# Shaping a minibinder for a bacterial N-acetyltransferase domain

The target is a bacterial protein containing an N-acetyltransferase domain, and the sequence shown may be just one domain of it. The site spans short helices, nearby strands and loops, where nonpolar side chains lie among charged ones. All structures and outcomes here are computed, and none comes from an experiment.

Target sequence: MHIRRFEPRDYDAVVNVILPIQRDEFGFDVTVDHQPDLRIIPEFYQRDLGDFWVAEADGKIVGTIGLVDIGDGLAALRKMFVAAEWRGREHGIAAKLLGLLLATARERGIRAAYLGTTDRFLAAHRFYEKNGFAEVARSDLPASFPVVFIDTKFYVHRLDA

Starting binder, 78 residues: MSEEFQEEGLIILKKLKKLIKKTDDEEIEENLEILEKMIENIKKGNEEKFYKYHEELFLKLYVKYRPLRKPLDFFPKN

This is the structural model for those sequences.
């Protein structure tokens, strides 16, 4: 298993990791149409200070994470997904993806990374808290942060302190 | 589609309309027509058609105009 930057050949594989988790595991009625960022990953994520990474195991994409430059040295974390059969402490894929994102953000001069999540993802809340994220009120989000309508909890990881 | 989504979404769409009108885009008339269809369908609660037009507008404008990115990014799911 290794983590590398997204390349255009990965488009289908990325969708094939994300959609089954959203639809089958969590019961969201979503398609790629609801997520046009996934059609333009280089332009949406891999611009300015942002990036998008994939975890590859046995020639397959098994995990994703995205960093979005939202201006003024701030970033948003999006699209953290790991295929169900590859989860857990045995593989540590989620932690490795997050670690690389945070290290890269710090190296590129990002001062803070923000995320929003929904109350349906309670395991994700605990994961982010264990990895140095602190809950922040919606009113304390930076003006540049794109609040997605369905998000109900917000977190920040400060990188400059 | 919830009433809260419709109310908040309409506020964002009105801001997006003002921002689109400030562009010098060669297809500004078509872009505004797509936006009006988004407004029509969010008012009707037609989620399927709303997201069809949102995706169309997003792909046309997101990269091209930085001021439009935040309001365009309000509507996507997850």
């Amino acid at each position: 298993m290794h983590i590398r930057r997204f390349e255009p050949r990965d488009y289908d594989a990325v969708v094939n990791v994300i959609l089954p988790i959203q639809r089958d595991e969590f019961g969201f009625d979503v398609t790629v149409d609801h997520q046009p960022d996934l059609r333009i990953i280089p332009e949406f994520y891999q611009r300015d200070l942002g990036d998008f990474w994939v975890a590859e195991a046995d020639g397959k994409i098994v995990g994703t994470i995205g960093l979005v430059d939202i201006g003024d040295g701030l970033a948003a974390l999006r699209k953290m997904f790991v295929a169900a059969e590859w989860r857990g402490r045995e593989h540590g894929i989620a932690a490795k993806l997050l670690g690389l994102l945070l290290a890269t953000a710090r190296e590129r001069g990002i001062r803070a990374a923000y995320l929003g999540t929904t109350d349906r993802f309670l395991a994700a809340h605990r994961f982010y808290e264990k990895n140095g994220f602190a809950e922040v009120a919606r009113s304390d989000l930076p003006a540049s942060f794109p609040v997605v309508f369905i998000d109900t909890k917000f977190y920040v990881h400060r990188l400059d302190a | 589609m919830s009433e809260e989504f419709q109310e908040e979404g309409l506020i964002i769409l009105k801001k997006l309309k003002k921002l689109i009108k400030k562009t010098d885009d060669e297809e500004i008339e078509e872009n505004l027509e797509i936006l009006e269809k988004m407004i029509e369908n969010i008012k009707k609660g037609n989620e399927e058609k709303f997201y069809k037009y949102h995706e169309e507008l997003f792909l046309k404008l997101y990269v091209k105009y930085r001021p439009l990115r935040k309001p365009l990014d309000f509507f996507p799911k997850n």

The binder meets the site with its first, third and fourth helices and its C-terminal tail. Each mutant is made from, and compared with, the best design so far, called the working design. Mutations always refer to the binder.

## The third helix, fourth helix and tail

Q: What does E55L/V63L do? In the third helix, Glu55 forms a salt bridge with target Arg39 but lies against the like-charged Asp33, while Val63 touches target Glu43.

A: By the model, the mutant is far less likely to bind, and it finds no reliable pose. Losing the salt bridge or enlarging residue 63 could be responsible, but the pair cannot be separated.

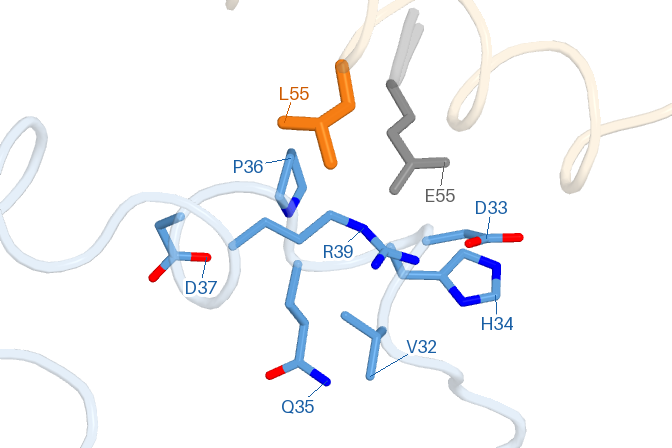
E55L overlaid on the earlier pose near target Asp33, Pro36 and Arg39, with the old side chain gray, the new one orange and target residues blue. Here and below, any dashes link polar atoms that lie close in one sampled model; a bond that most other predictions lack is treated as absent in the text.

Q: How does P76W fare, replacing a tail proline that rests on target Pro36?

A: Binding is predicted to be less likely. The tryptophan reaches target Asp37, Phe44, Arg78 and Val148, but binder Asp73 leaves target Phe44, and binder Tyr62 and Lys77 each lose a hydrogen bond. The large, rigid ring probably displaces its neighbours.

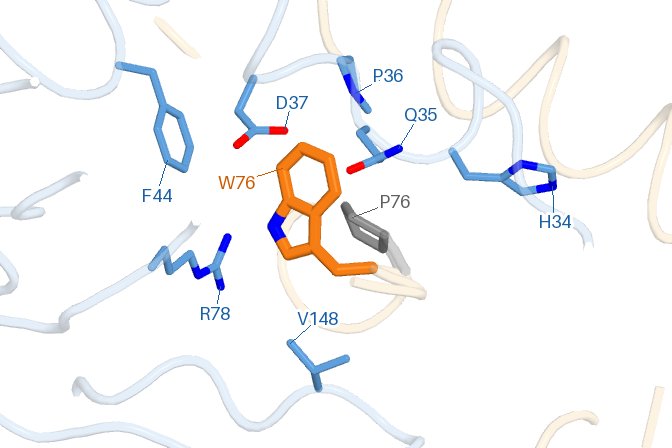
P76W with target Pro36, Asp37, Phe44, Arg78 and Val148.

Q: What about L59E/R66F? Leu59 leans on target Arg39, and Arg66, in the fourth helix, pairs with target Asp48 close to the like-charged Arg47.

A: This mutant is much less likely to bind, by the model, and has no dependable placement. Giving up a nonpolar contact and a salt bridge together may be too costly, though either change could dominate.

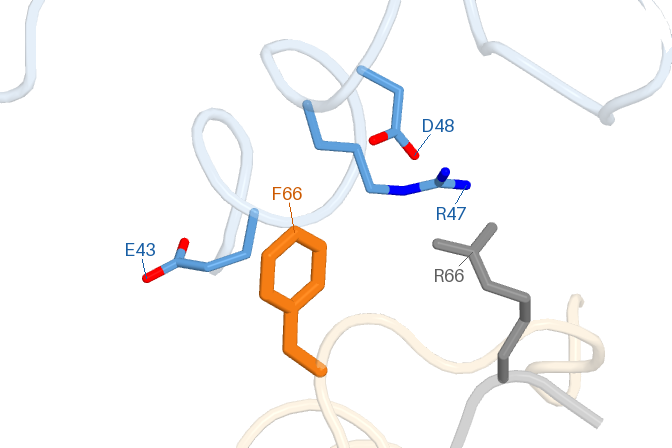
R66F overlaid on the earlier pose near target Glu43, Arg47 and Asp48.

Q: What follows from K70L, at a fourth-helix lysine that hydrogen-bonds to the backbone of target Ala143?

A: The modelled chance of binding stays about the same, so Lys70 remains. The leucine makes no lasting target contact, and the third helix trades a few contacts for others. The lysine's bond, perhaps competing with water, seems to contribute little.

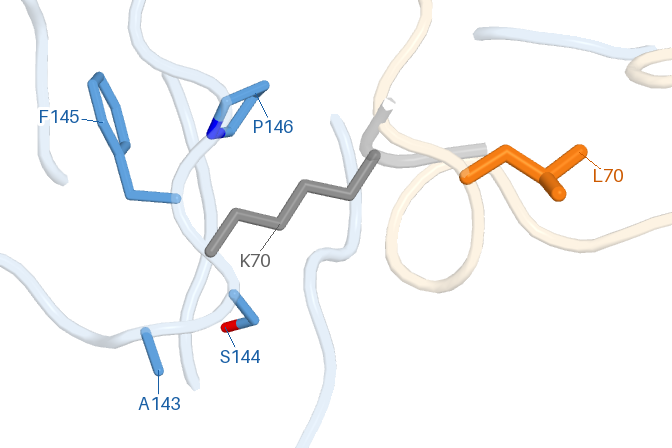
K70L beside the target loop from Ala143 to Pro146.

Q: What happens with E55I/K77P? Glu55 sits between target Asp33 and Arg39, while tail residue Lys77 touches target Val30 and His34, bonding to the latter backbone to backbone.

A: The model finds this mutant more likely to bind, and it becomes the working design. Ile55 lies against target Asp33, Pro36 and Arg39. Pro77 contacts target His34 and Gln35, and its backbone bonds to target Arg78 and Lys79. The binder's Asn78 gains hydrogen bonds to target Asp151 and the Gly116 backbone.

Isoleucine removes a charge clash and proline may stiffen the tail, but neither can be credited alone. The Glu55 salt bridge, at least, appears dispensable here.

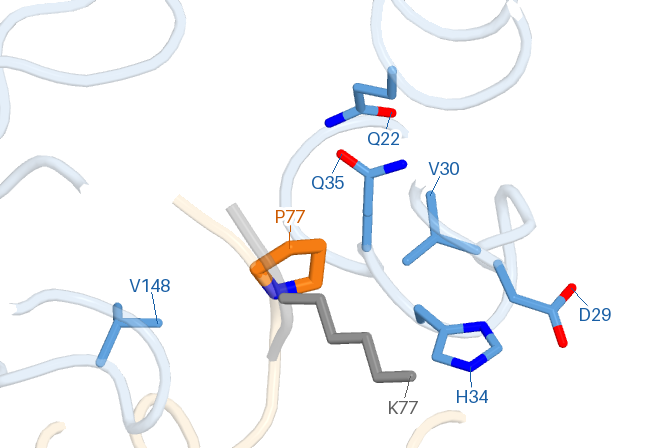
K77P with target Val30, His34 and Gln35.

Q: How does D73V compare? Asp73, in the fourth helix, touches target Phe44 and Pro146 and forms a salt bridge with target Arg78.

A: It is more likely to bind, by the model, and is carried forward. Valine keeps both nonpolar contacts without the salt bridge, and binder Lys70 now touches target Pro146 too. Stripping water from a carboxylate between two nonpolar rings probably costs more than the ion pair returns.

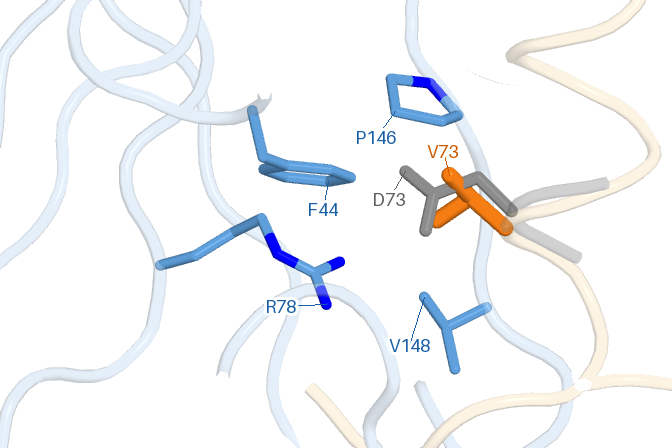
D73V among target Phe44, Arg78, Pro146 and Val148.

Q: What is the effect of Y62K, where the third-helix tyrosine lies against target Phe44?

A: Predicted binding becomes far less likely, with no trustworthy pose. A flexible, charged lysine is presumably a poor substitute for an aromatic ring on this nonpolar patch.

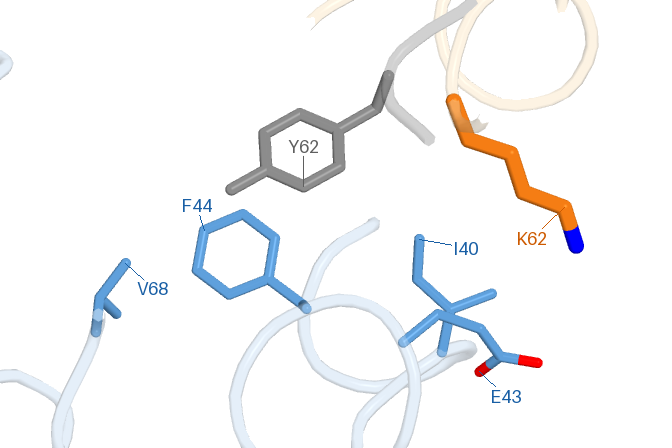
Y62K overlaid on the earlier pose near target Ile40, Glu43 and Phe44.

## The C-terminal tail

Q: What does P76M do at the proline resting on target Pro36?

A: The mutant is far more likely to bind, by the model, and takes over as the working design. Methionine keeps target Pro36 and extends to Asp37 and Phe44, while the backbone bond to target Lys79 passes from binder Pro77 to Asn78. A slim, flexible chain seems to fill this space without the disruption tryptophan causes, although tryptophan is modelled in an earlier design.

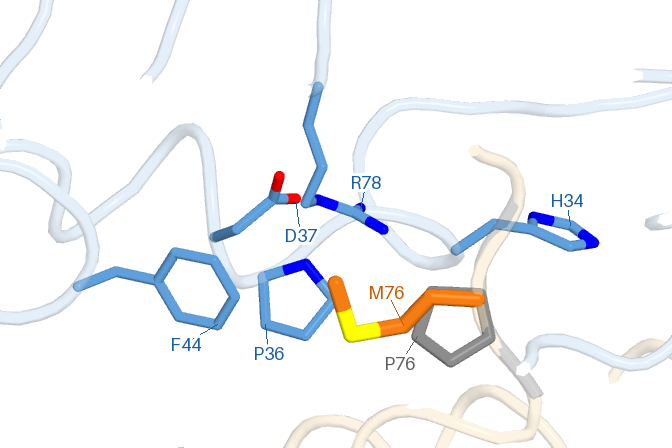
P76M with target Pro36, Asp37 and Phe44.

Q: And N78L? The binder's last residue hydrogen-bonds to target Asp151 and the Gly116 backbone, and through its own backbone to target Lys79.

A: The model rates it less likely to bind. Leucine touches target Gln22, Phe28, Val30, Phe121 and Ile150, but cannot make the amide's hydrogen bonds, and binder Met76 slips off target Phe44. Well-placed polar bonds apparently matter more here than a broader nonpolar footprint.

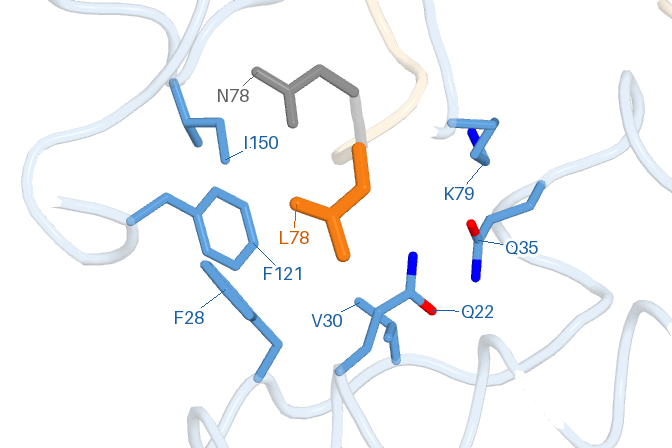
N78L among target Gln22, Phe28, Val30, Phe121 and Ile150.

Q: How does Y51Q/P77S fare? Tyr51, in the third helix, rests on target His34, while Pro77 touches His34 and Gln35 and bonds through its backbone to target Arg78.

A: It is much less likely to bind, by the model. Gln51 still meets target His34, and Ser77 adds hydrogen bonds to target His34, Gln35 and Lys79, though binder His54 leaves target Pro36. The contacts do not explain so large a drop. Losing the aromatic ring, loosening the tail, or both may be the cause.

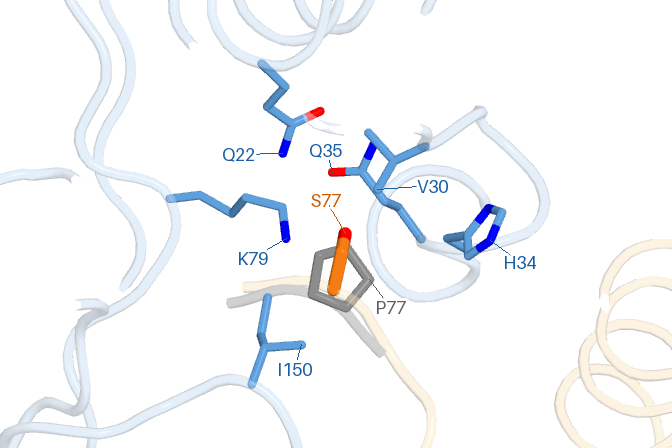
P77S with target His34, Gln35 and Lys79.

## The first helix and the tail

Q: What comes of E8Y, at a first-helix glutamate that touches target Phe149?

A: The mutant is about as likely to bind as before, by the model, and is not adopted. Tyrosine touches the same phenylalanine, so an extra ring seems to offer little at this edge of the site.

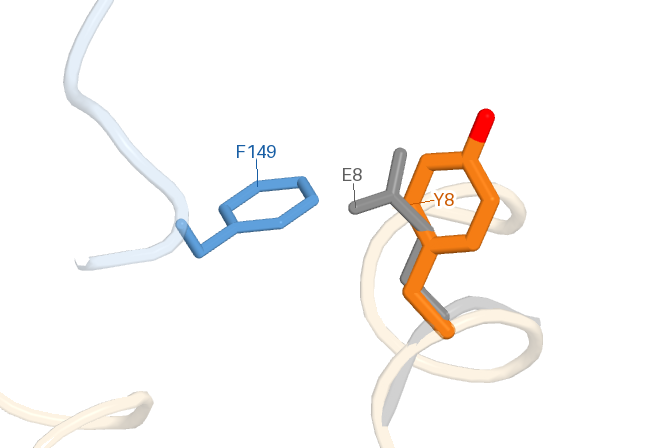
E8Y beside target Phe149.

Q: What does P77H change, given the proline's contacts with target His34, Gln35 and Arg78?

A: The predicted likelihood of binding hardly moves, and Pro77 stays. Histidine spreads over target Phe28, Val30, Gln35 and Ile150, with backbone bonds to target His34, Arg78 and Lys79. These may offset the lost rigidity, and proline does not appear essential.

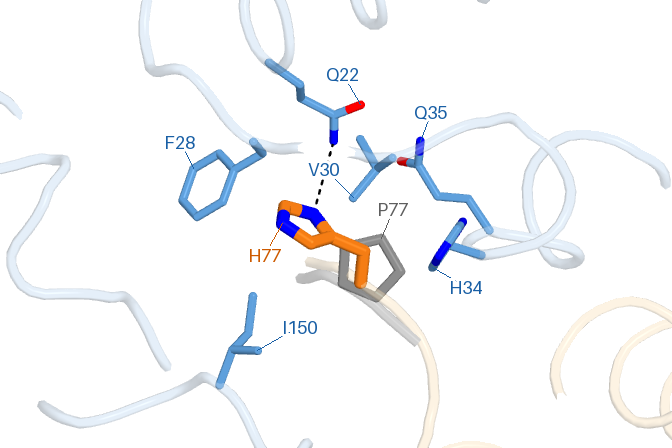
P77H among target Phe28, Val30, His34, Gln35 and Ile150.

## The third and first helices

Q: What happens with F58N? Phe58, in the third helix, covers target Pro36, Ile40 and Phe44.

A: By the model, binding is far less likely. Asparagine reaches only target Pro36, and is probably too short and polar to cover the patch.

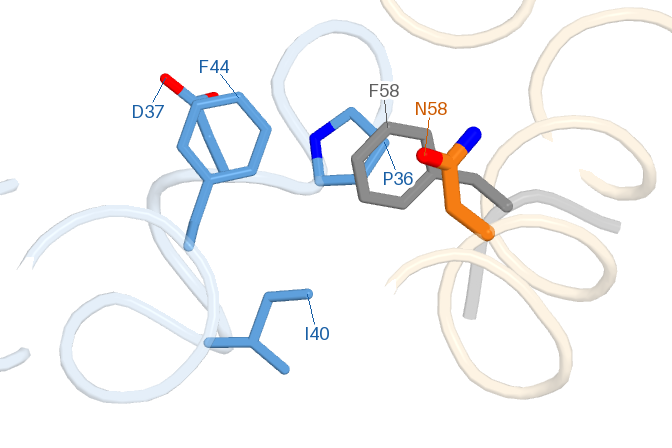
F58N facing target Pro36, Ile40 and Phe44.

Q: How does E4P fare, near the start of the first helix, where Glu4 touches target Phe149?

A: The model sees it as about equally likely to bind, so the working design stands. Proline keeps the contact, and binder Phe74 picks up target Val148. A helix's first turn often tolerates proline, which may explain the indifference.

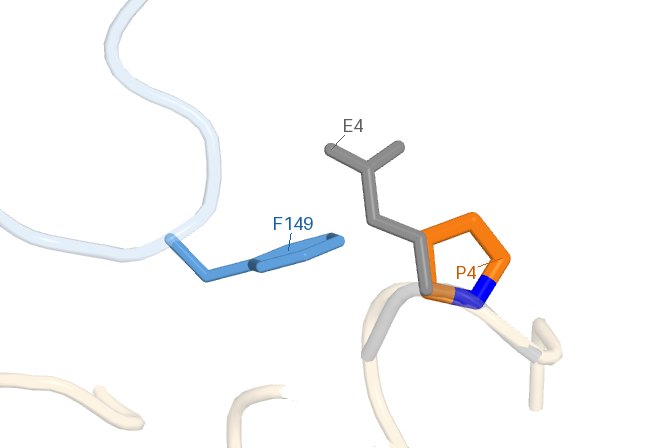
E4P beside target Phe149.

Q: What about F58M, again replacing the ring that spans target Pro36, Ile40 and Phe44?

A: This mutant is less likely to bind, by the model. Methionine holds target Pro36 and Phe44 but misses Ile40, and binder Ile55 loses target Arg39. The setback is smaller than with asparagine, suggesting that nonpolar character helps but a broad ring fits better.

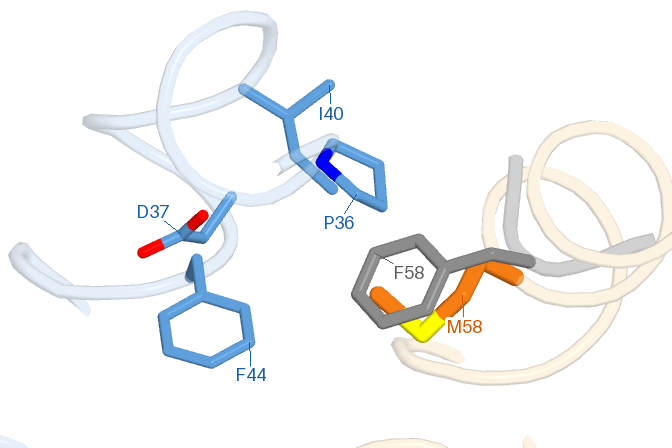
F58M facing target Pro36, Ile40 and Phe44.

Q: What does E4I do to the glutamate's contact with target Phe149?

A: The computed chance of binding is essentially unchanged, and Glu4 is retained. Isoleucine meets the same ring, as glutamate and proline do, so this position seems to ask little of its side chain.

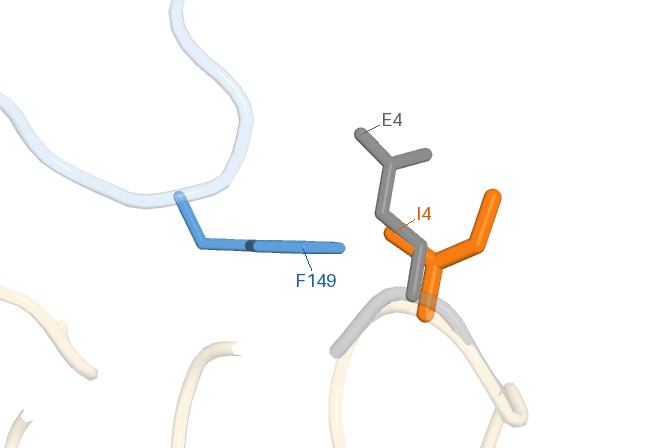
E4I beside target Phe149.

Q: What is the result of F58H/R66Y? Phe58 covers target Pro36, Ile40 and Phe44, and Arg66 forms a salt bridge with target Asp48.

A: The mutant is far less likely to bind, by the model. His58 touches only target Pro36, and Tyr66 rests on target Arg47 with no salt bridge. The shrunken contact at position 58 resembles that of asparagine, but the two mutations' shares cannot be told apart.

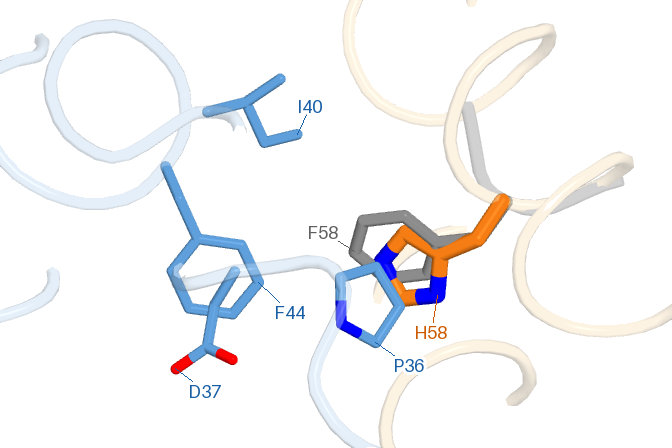
F58H facing target Pro36, Ile40 and Phe44.

## The whole interface

The best design carries E55I/D73V/P76M/K77P. By the model, it is far more likely to bind than the starting design, and its interface is predicted with confidence.

Final binder: MSEEFQEEGLIILKKLKKLIKKTDDEEIEENLEILEKMIENIKKGNEEKFYKYHIELFLKLYVKYRPLRKPLVFFMPN

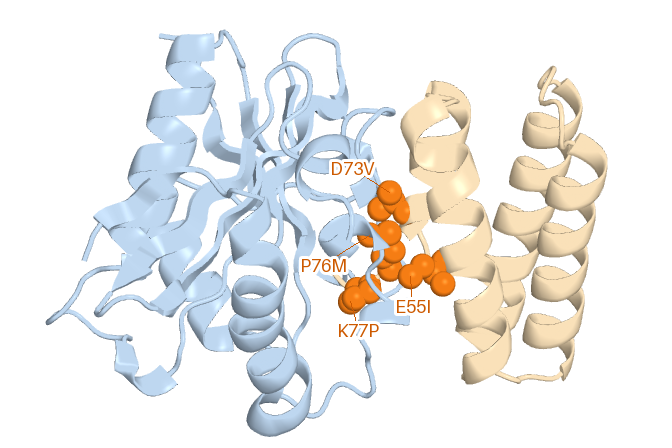
The final complex, with the target pale blue, the binder pale orange and side chains that differ from the start as orange spheres.

The predictions favor close nonpolar coverage of target Pro36, Ile40 and Phe44. On the binder, that means aromatic rings at 58 and 62, a flexible methionine at 76, and a small nonpolar residue at 73 between target Phe44 and Pro146. Ile55 and Pro77 are favored as a pair, with histidine also tolerated at 77. The tail is best ended by an asparagine that bonds to target Gly116 and Asp151.

Binder Tyr51, Leu59, Val63 and Arg66 are prudent to keep, though each is changed only alongside another mutation. Positions 4, 8 and 70 tolerate the replacements tried. The predictions argue against polar or charged replacements at 58 and 62, aspartate at 73, a bulky tryptophan at 76, and trading the terminal asparagine's hydrogen bonds for nonpolar contact.